# A nanobody against Francisella tularensis IF-2

The target is the translation initiation factor IF-2 N-terminal domain-containing protein of Francisella tularensis: AKKGNLKAPKVKKQEFPKPVENTVRTVEIHEGLTVSELAQKMAVKGAEIVQVLFNMGVMATINPSLDQDTAILIVEEMGHKYTLH

The starting nanobody, numbered sequentially along its chain: QVQLVESGGGSVQAGGSLRLSCAASGSTSNIQMMGWFRQAPGKEREGVAALTVDEDNFYYANSVKGRFTVSLDNAKNTVYLQMNSLKPEDTALYYCAAAAVVTLSDGSEENIVYWGQGTQVTVSA

In silico complex, binder last:
């Protein structure tokens, strides 16, 4: 093993950046989840989710429920993680 | 039932303009959103432009922003697509679509989407 490759810790604390509004969230996906509910869980407007679906060739409004596979695609497309219930 | 009838397609040279119209008839009171989709040969259908019938929300594909404008005449239940500065890449079959929300007997709501037969837009170089 090389001598001196390990450096002793310094006393100075590392500065932490301010929290970023665009942090990745973990979204719980359940049966019957609507566009409106999904938007609330991801802290976005329902219109942003409708836009994502629109780009995929899907026409949707904010109240009807999403199938689970569609909800997963939206969550991943918008940069988040999910859990299933 | 809702029926959608498109008109206004055709052939133009690049840089030209076209205006598409789509009239809705039948049980139109439950329509919440109207708009336009397109499908070019060998590509998947994509959204082009749409709006909510209360005119609060507009949706555009990035590729058409600044060139296409969707609008609605609620008195005629007619949605329009003004297409300016057309490019060969805009060549596609354009479909009118309308989304309605219906309430089922158990109180839940479902999305029903009605589609037109499509109108061809061809843009030559």
């Amino acid at each position: 093993a090389k001598k001196g490759n390990l450096k002793a810790p310094k006393v100075k604390k590392q500065e932490f950046p301010k929290p970023v509004e665009n942090t990745v969230r973990t979204v719980e996906i359940h049966e019957g989840l609507t566009v409106s509910e999904l938007a609330q869980k991801m802290a976005v407007k329902g219109a942003e989710i409708v836009q994502v679906l629109f780009n995929m060739g899907v026409m949707a409004t904010i109240n009807p429920s999403l199938d689970q596979d569609t909800a997963i695609l939206i969550v991943e497309e918008m940069g988040h993680k999910y859990t299933l219930h | 039932q809702v029926q959608l009838v498109e008109s206004g397609g055709g052939s133009v040279q690049a840089g030209g303009s076209l205006r598409l119209s789509c009239a809705a008839s039948g049980s139109t009171s439950n329509i919440q959103m109207m708009g336009w989709f397109r499908q070019a040969p060998g590509k998947e259908r994509e959204g082009v432009a749409a709006l909510t019938v209360d005119e609060d929300n507009f949706y555009y594909a990035n590729s058409v922003k600044g060139r296409f404008t969707v609008s609605l005449d609620n008195a005629k239940n007619t949605v329009y697509l003004q297409m300016n500065s057309l490019k060969p890449e805009d060549t596609a079959l354009y479909y009118c679509a309308a989304a309605a929300v219906v309430t089922l007997s158990d109180g839940s709501e479902e999305n029903i989407v009605y589609w037109g037969q499509g109108t061809q837009v061809t843009v030559s170089a």

All structures and binding changes here are computed predictions, not lab measurements.

## CDR3 and the target loop

Step 1 makes N57D in the binder's CDR2 and A97H in CDR3, where the old residues graze target A47 and M59, respectively. The predicted result is a setback. H97 rests against M59, but the pose shifts: binder M33 leaves target V50 and M59, and binder G47 loses its backbone hydrogen bond with target F54. Histidine may be too bulky here.

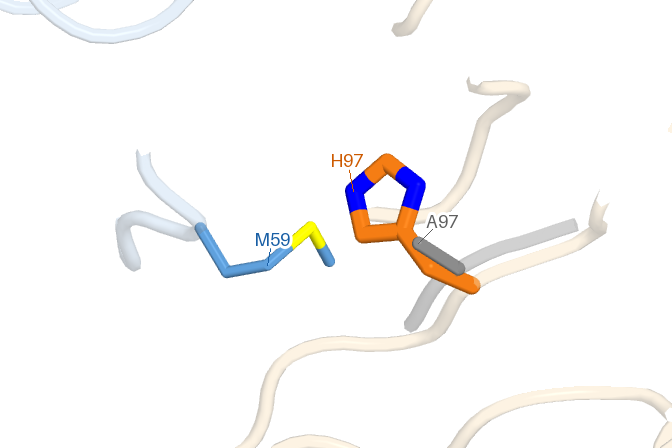
A97H beside target M59, with the old side chain gray, the new one orange and target residues blue. In every panel, a dashed line is a polar contact in that particular model; the text counts only contacts that most of the models share.

Step 2 makes E109L, N111G and V113T in CDR3. E109 skims target N63, P64 and S65; N111 hydrogen-bonds to target T61 and the M59 backbone; V113 lies against M59. Predicted affinity improves, and this becomes the baseline. L109 settles against N63 and forms a backbone hydrogen bond with S65, while binder V101 moves from T61 to P64. G111 and T113 make little contact. Glycine's flexibility may let the loop reseat, though no mutation is isolated.

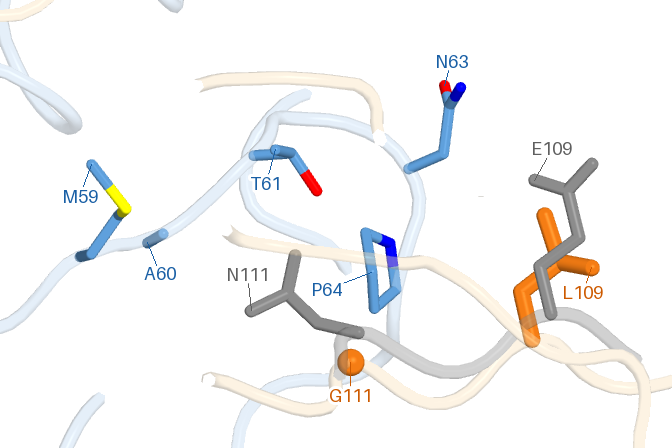
N111G and E109L near target M59, A60, T61, N63 and P64.

## CDR2 and the target helix

Step 3 makes Y59D and V101M. Binder Y59 covers A47, V50, Q51 and F54 on the target helix, and V101 meets target P64. Predicted affinity falls far below the baseline, and the complex cannot be placed reliably. A small charged residue probably suits this largely nonpolar patch poorly, though V101M may contribute.

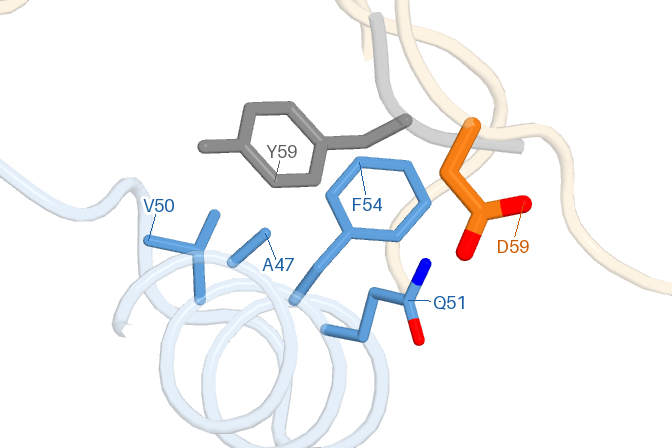
Y59D beside target A47, V50, Q51 and F54.

Step 4 makes N57D and Y59V, replacing a light touch on target A47 and the same helix-covering tyrosine. Predicted binding is impaired. D57 has no lasting contact, and V59 keeps target Q51 and F54 but misses A47 and V50. Valine is nonpolar but seems too short to span the patch.

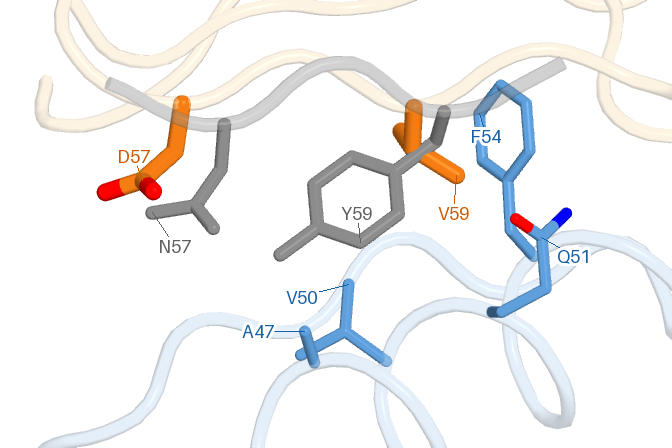
Y59V and N57D near target A47, V50, Q51 and F54.

## CDR3 around target M59 and P64

Step 5 makes A97L and G111L. In the baseline, A97 sits against target M59 and G111 brushes target P64. The computed verdict is strongly unfavorable, with no dependable binding arrangement. Either leucine could crowd a spot that a small residue fits.

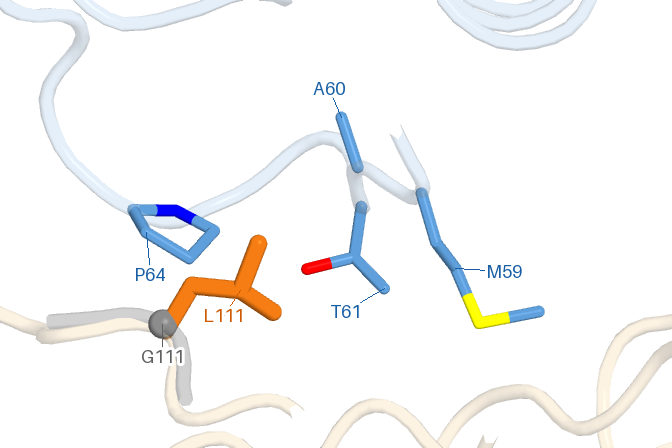
G111L, overlaid on the earlier design's pose, with target M59, A60, T61 and P64.

Step 6 makes L109V and G111P, replacing the leucine that engages target N63 and S65 and the glycine near target P64. The prediction is a setback. P111 meets P64 and binder Q32 gains a hydrogen bond to target T61, but V109 loses its hold on the target. Branched valine and rigid proline may both restrict the loop shape that reaches S65.

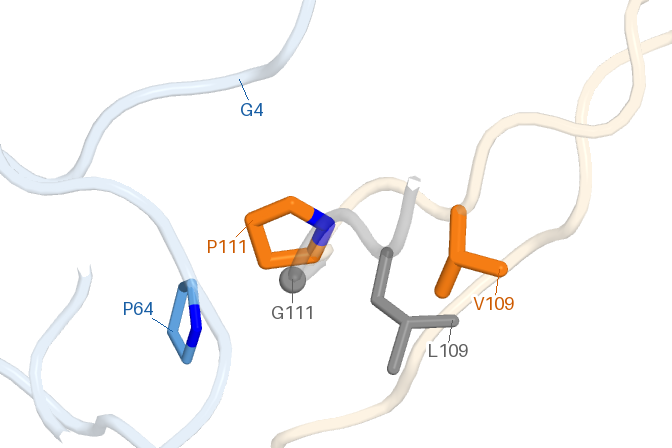
L109V and G111P with target G4 and P64, the old binder overlaid on the new pose.

Step 7 makes Y59H, L109I and T113I. Y59 covers the target helix, L109 holds target N63 and S65, and T113 skims target M59. Modelled affinity declines. H59 keeps the helix contacts and adds a hydrogen bond to target Q51, and I113 reaches M59. However, I109 exchanges N63 and S65 for target P64, and that lost backbone bond may outweigh the gains.

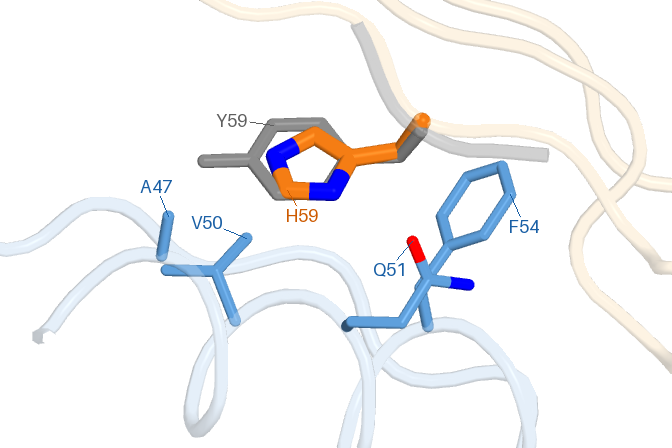
Y59H beside target A47, V50, Q51 and F54.

## CDR1 and target T61

Step 8 makes Q32H and M33L in CDR1, plus L109R. Q32 grazes target T61 and N63, M33 lies against target V50, M59 and T61, and L109 holds N63 and S65. Expected affinity stands below the baseline. L33 keeps only M59, H32 remains peripheral, and R109 loses the S65 bond. Binder T113 gains a hydrogen bond to the M59 backbone, apparently too little to compensate.

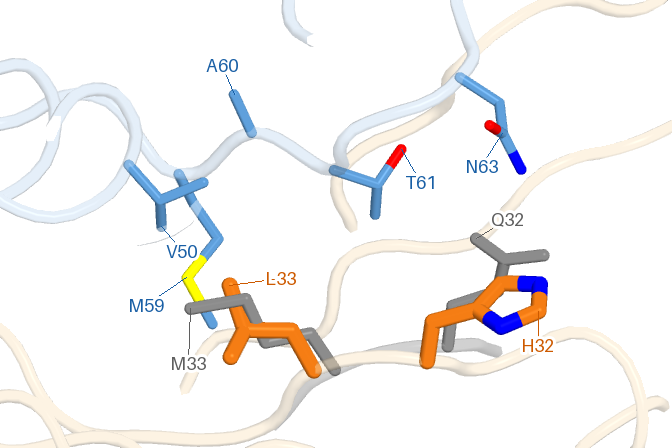
M33L and Q32H near target V50, M59, A60, T61 and N63.

Step 9 makes Q32H and M33Y, replacing the same CDR1 residues while keeping L109. Predicted binding is impaired. H32 meets target T61, Y33 contacts target M59 and hydrogen-bonds to the A60 backbone, and binder T113 again bonds to M59. Yet Y33 misses V50 and T61, and binder V101 leaves target P64. Flexible methionine may fit better than leucine or tyrosine, although Q32H accompanies both.

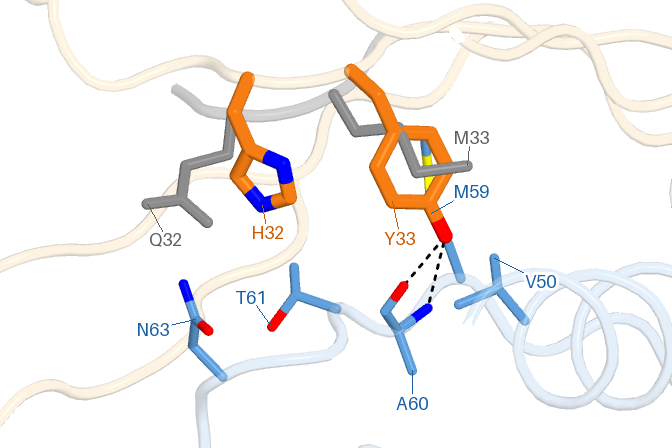
M33Y and Q32H near target V50, M59, A60, T61 and N63.

Step 10 makes Q32E and, in CDR2, V53T. Q32 lies at the edge of target T61 and N63, while V53 has no consistent contact. The computed verdict is neutral, and the baseline stays. E32 only brushes T61 and T53 stays off the target, so these similarly sized replacements probably disturb little.

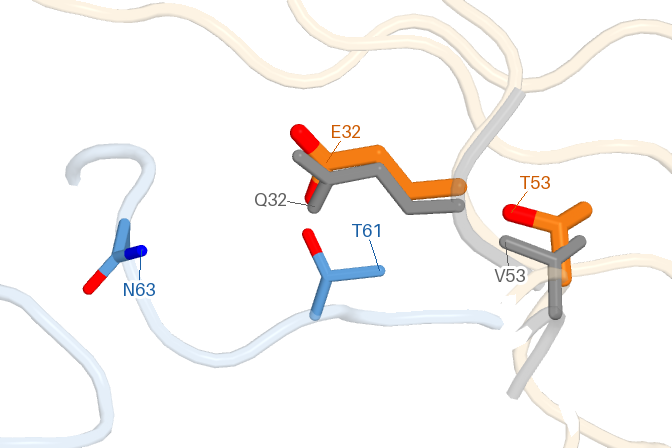
Q32E and V53T, with target T61 and N63.

## CDR3 and its neighbors along the target loop

Step 11 makes V53T and E110K. V53 sits off the interface, and E110 grazes target P64. The prediction is an improvement, and both mutations enter the baseline. The contacts are essentially unchanged and do not explain it. Since V53T was part of a neutral pair, the charge reversal at 110 is the likelier cause.

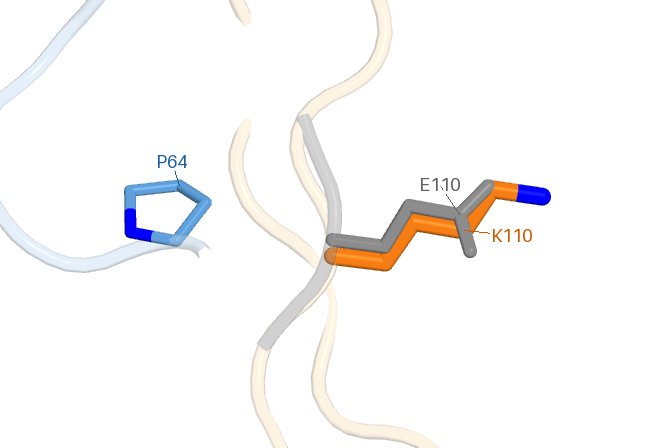
E110K beside target P64.

Step 12 makes A99H and S108T. A99 rests against target M59, and S108 makes no regular contact. Predicted affinity improves, and both are carried forward. H99 lies along target M59, A60 and T61, hydrogen-bonding to T61 and the M59 backbone, while binder M33 lets go of target V50. T108 stays off the target, so the likelier contributor is histidine, whose ring can both donate and accept hydrogen bonds.

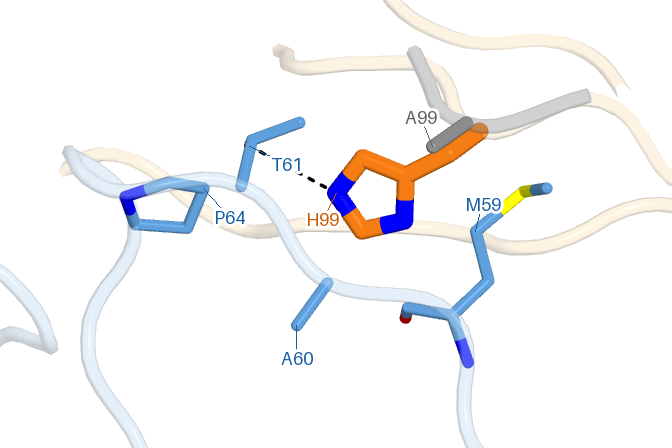
A99H beside target M59, A60, T61 and P64.

Step 13 makes H99A and L109Q, replacing the histidine bonded to target M59 and T61 and the leucine holding target N63 and S65. Modelled affinity drops far below the baseline. A99 keeps only its M59 contact, and Q109 merely skims N63, P64 and S65. Both positions lose their hydrogen bonds, which plausibly explains the size of the fall.

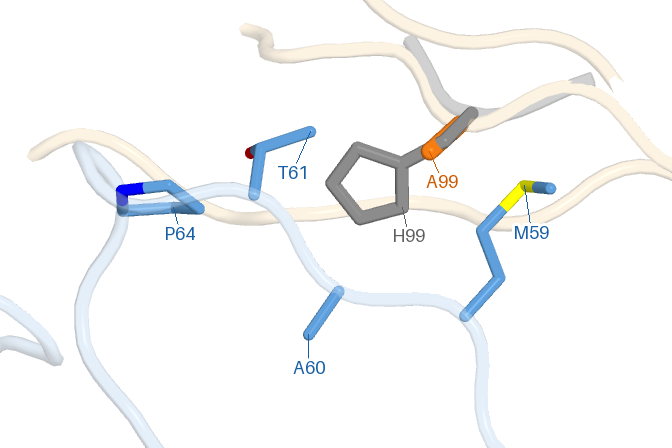
H99A beside target M59, A60, T61 and P64.

Step 14 makes A97P and A98D. A97 sits against target M59, and A98 just reaches it. Predicted binding is severely impaired. The contacts stay much the same and offer no explanation. Proline and a possibly buried charge could instead strain the base of CDR3.

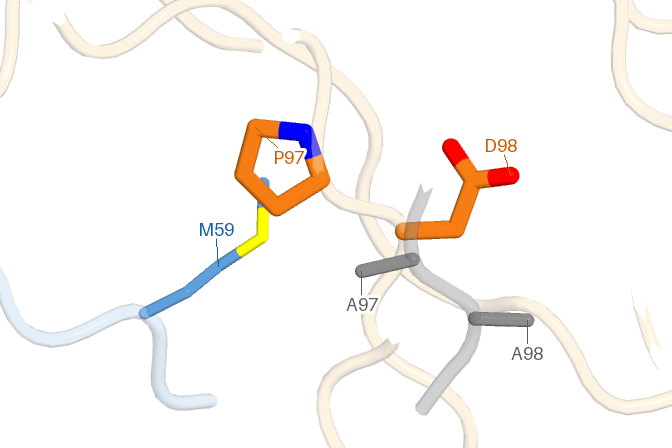
A97P and A98D beside target M59.

Step 15 makes G35F in CDR1 and H99Y. G35 lies close to target M59, and H99 runs along target M59, A60 and T61. The computed verdict is strongly unfavorable, and no trustworthy pose emerges. Phenylalanine may fill the space M59 needs, and tyrosine may not reproduce histidine's hydrogen bonds.

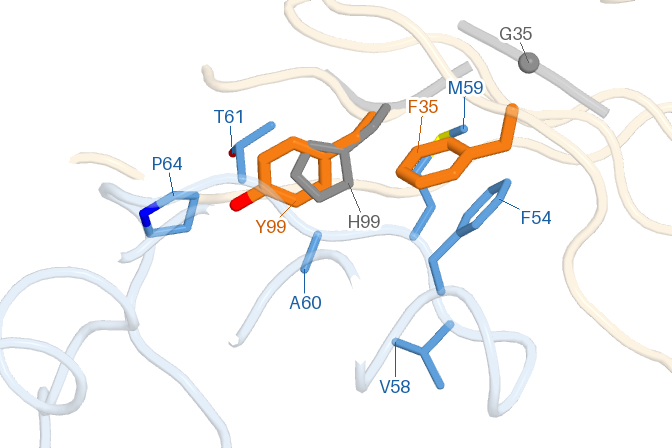
H99Y and G35F, overlaid on the earlier design's pose, with target F54, V58, M59, A60, T61 and P64.

Step 16 makes A50I in CDR2, A97V and L109Y. A50 meets target F54, A97 meets target M59, and L109 holds target N63 and S65. The prediction is a large setback. I50 additionally reaches M59, V97 keeps it, and Y109 contacts N63 and P64 without the S65 bond. In the binder framework, F37 loses target V58, while R45 and G47 lose their hydrogen bonds to target G57 and F54. The added bulk probably pushes the framework away.

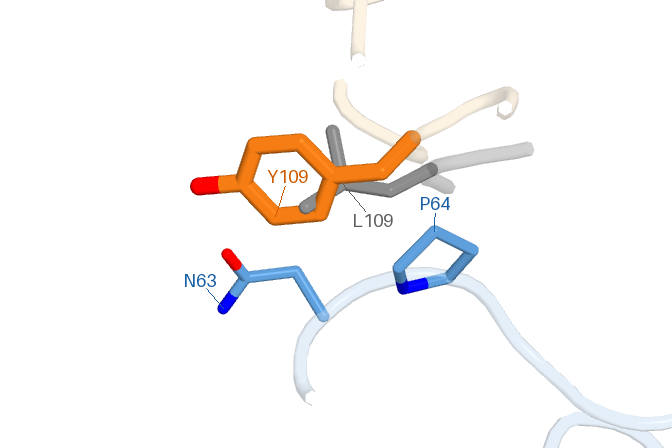
L109Y beside target N63 and P64.

## The whole interface

The best design comes from step 12 and is predicted to bind far better than the start, with a confidently modelled interface. It carries V53T, A99H, S108T, E109L, E110K, N111G and V113T.

Its sequence: QVQLVESGGGSVQAGGSLRLSCAASGSTSNIQMMGWFRQAPGKEREGVAALTTDEDNFYYANSVKGRFTVSLDNAKNTVYLQMNSLKPEDTALYYCAAHAVVTLSDGTLKGITYWGQGTQVTVSA

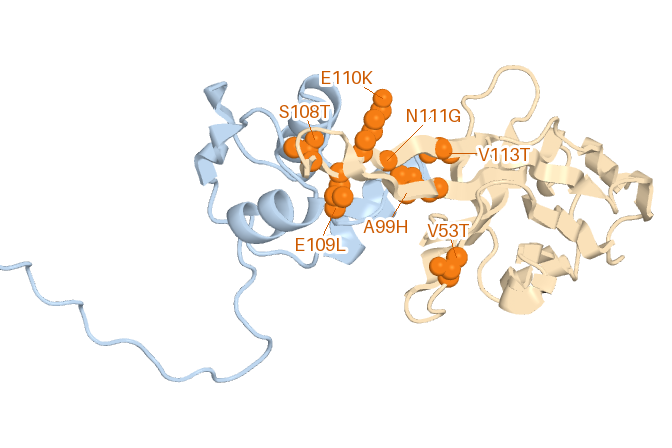
The final complex, with the target pale blue, the binder pale orange and side chains that differ from the start as orange spheres.

On the target helix, the predictions favor a broad aromatic side chain, binder Y59, across A47, V50, Q51 and F54. They also favor preserving the framework contacts: binder F37 against target F54 and G57 through M59, and hydrogen bonds from binder R45, G47 and Y60 to target G57, F54 and Q51, respectively.

Around target M59 and F54, the predictions favor small residues at binder positions 35, 50, 97 and 98, with flexible methionine at 33. Along the target loop, they favor binder H99 bonding to M59 and T61, V101 against P64, and L109 against N63 with its backbone bonded to S65. Binder K110 and G111 accompany these with little direct contact.

Because mutations always came in groups, these preferences remain inferences. The changes to avoid appear to be crowding the small positions, shortening binder Y59, and replacing H99 or L109. New contacts alone are no guarantee: several variants gain some while losing established ones, and are predicted to bind worse.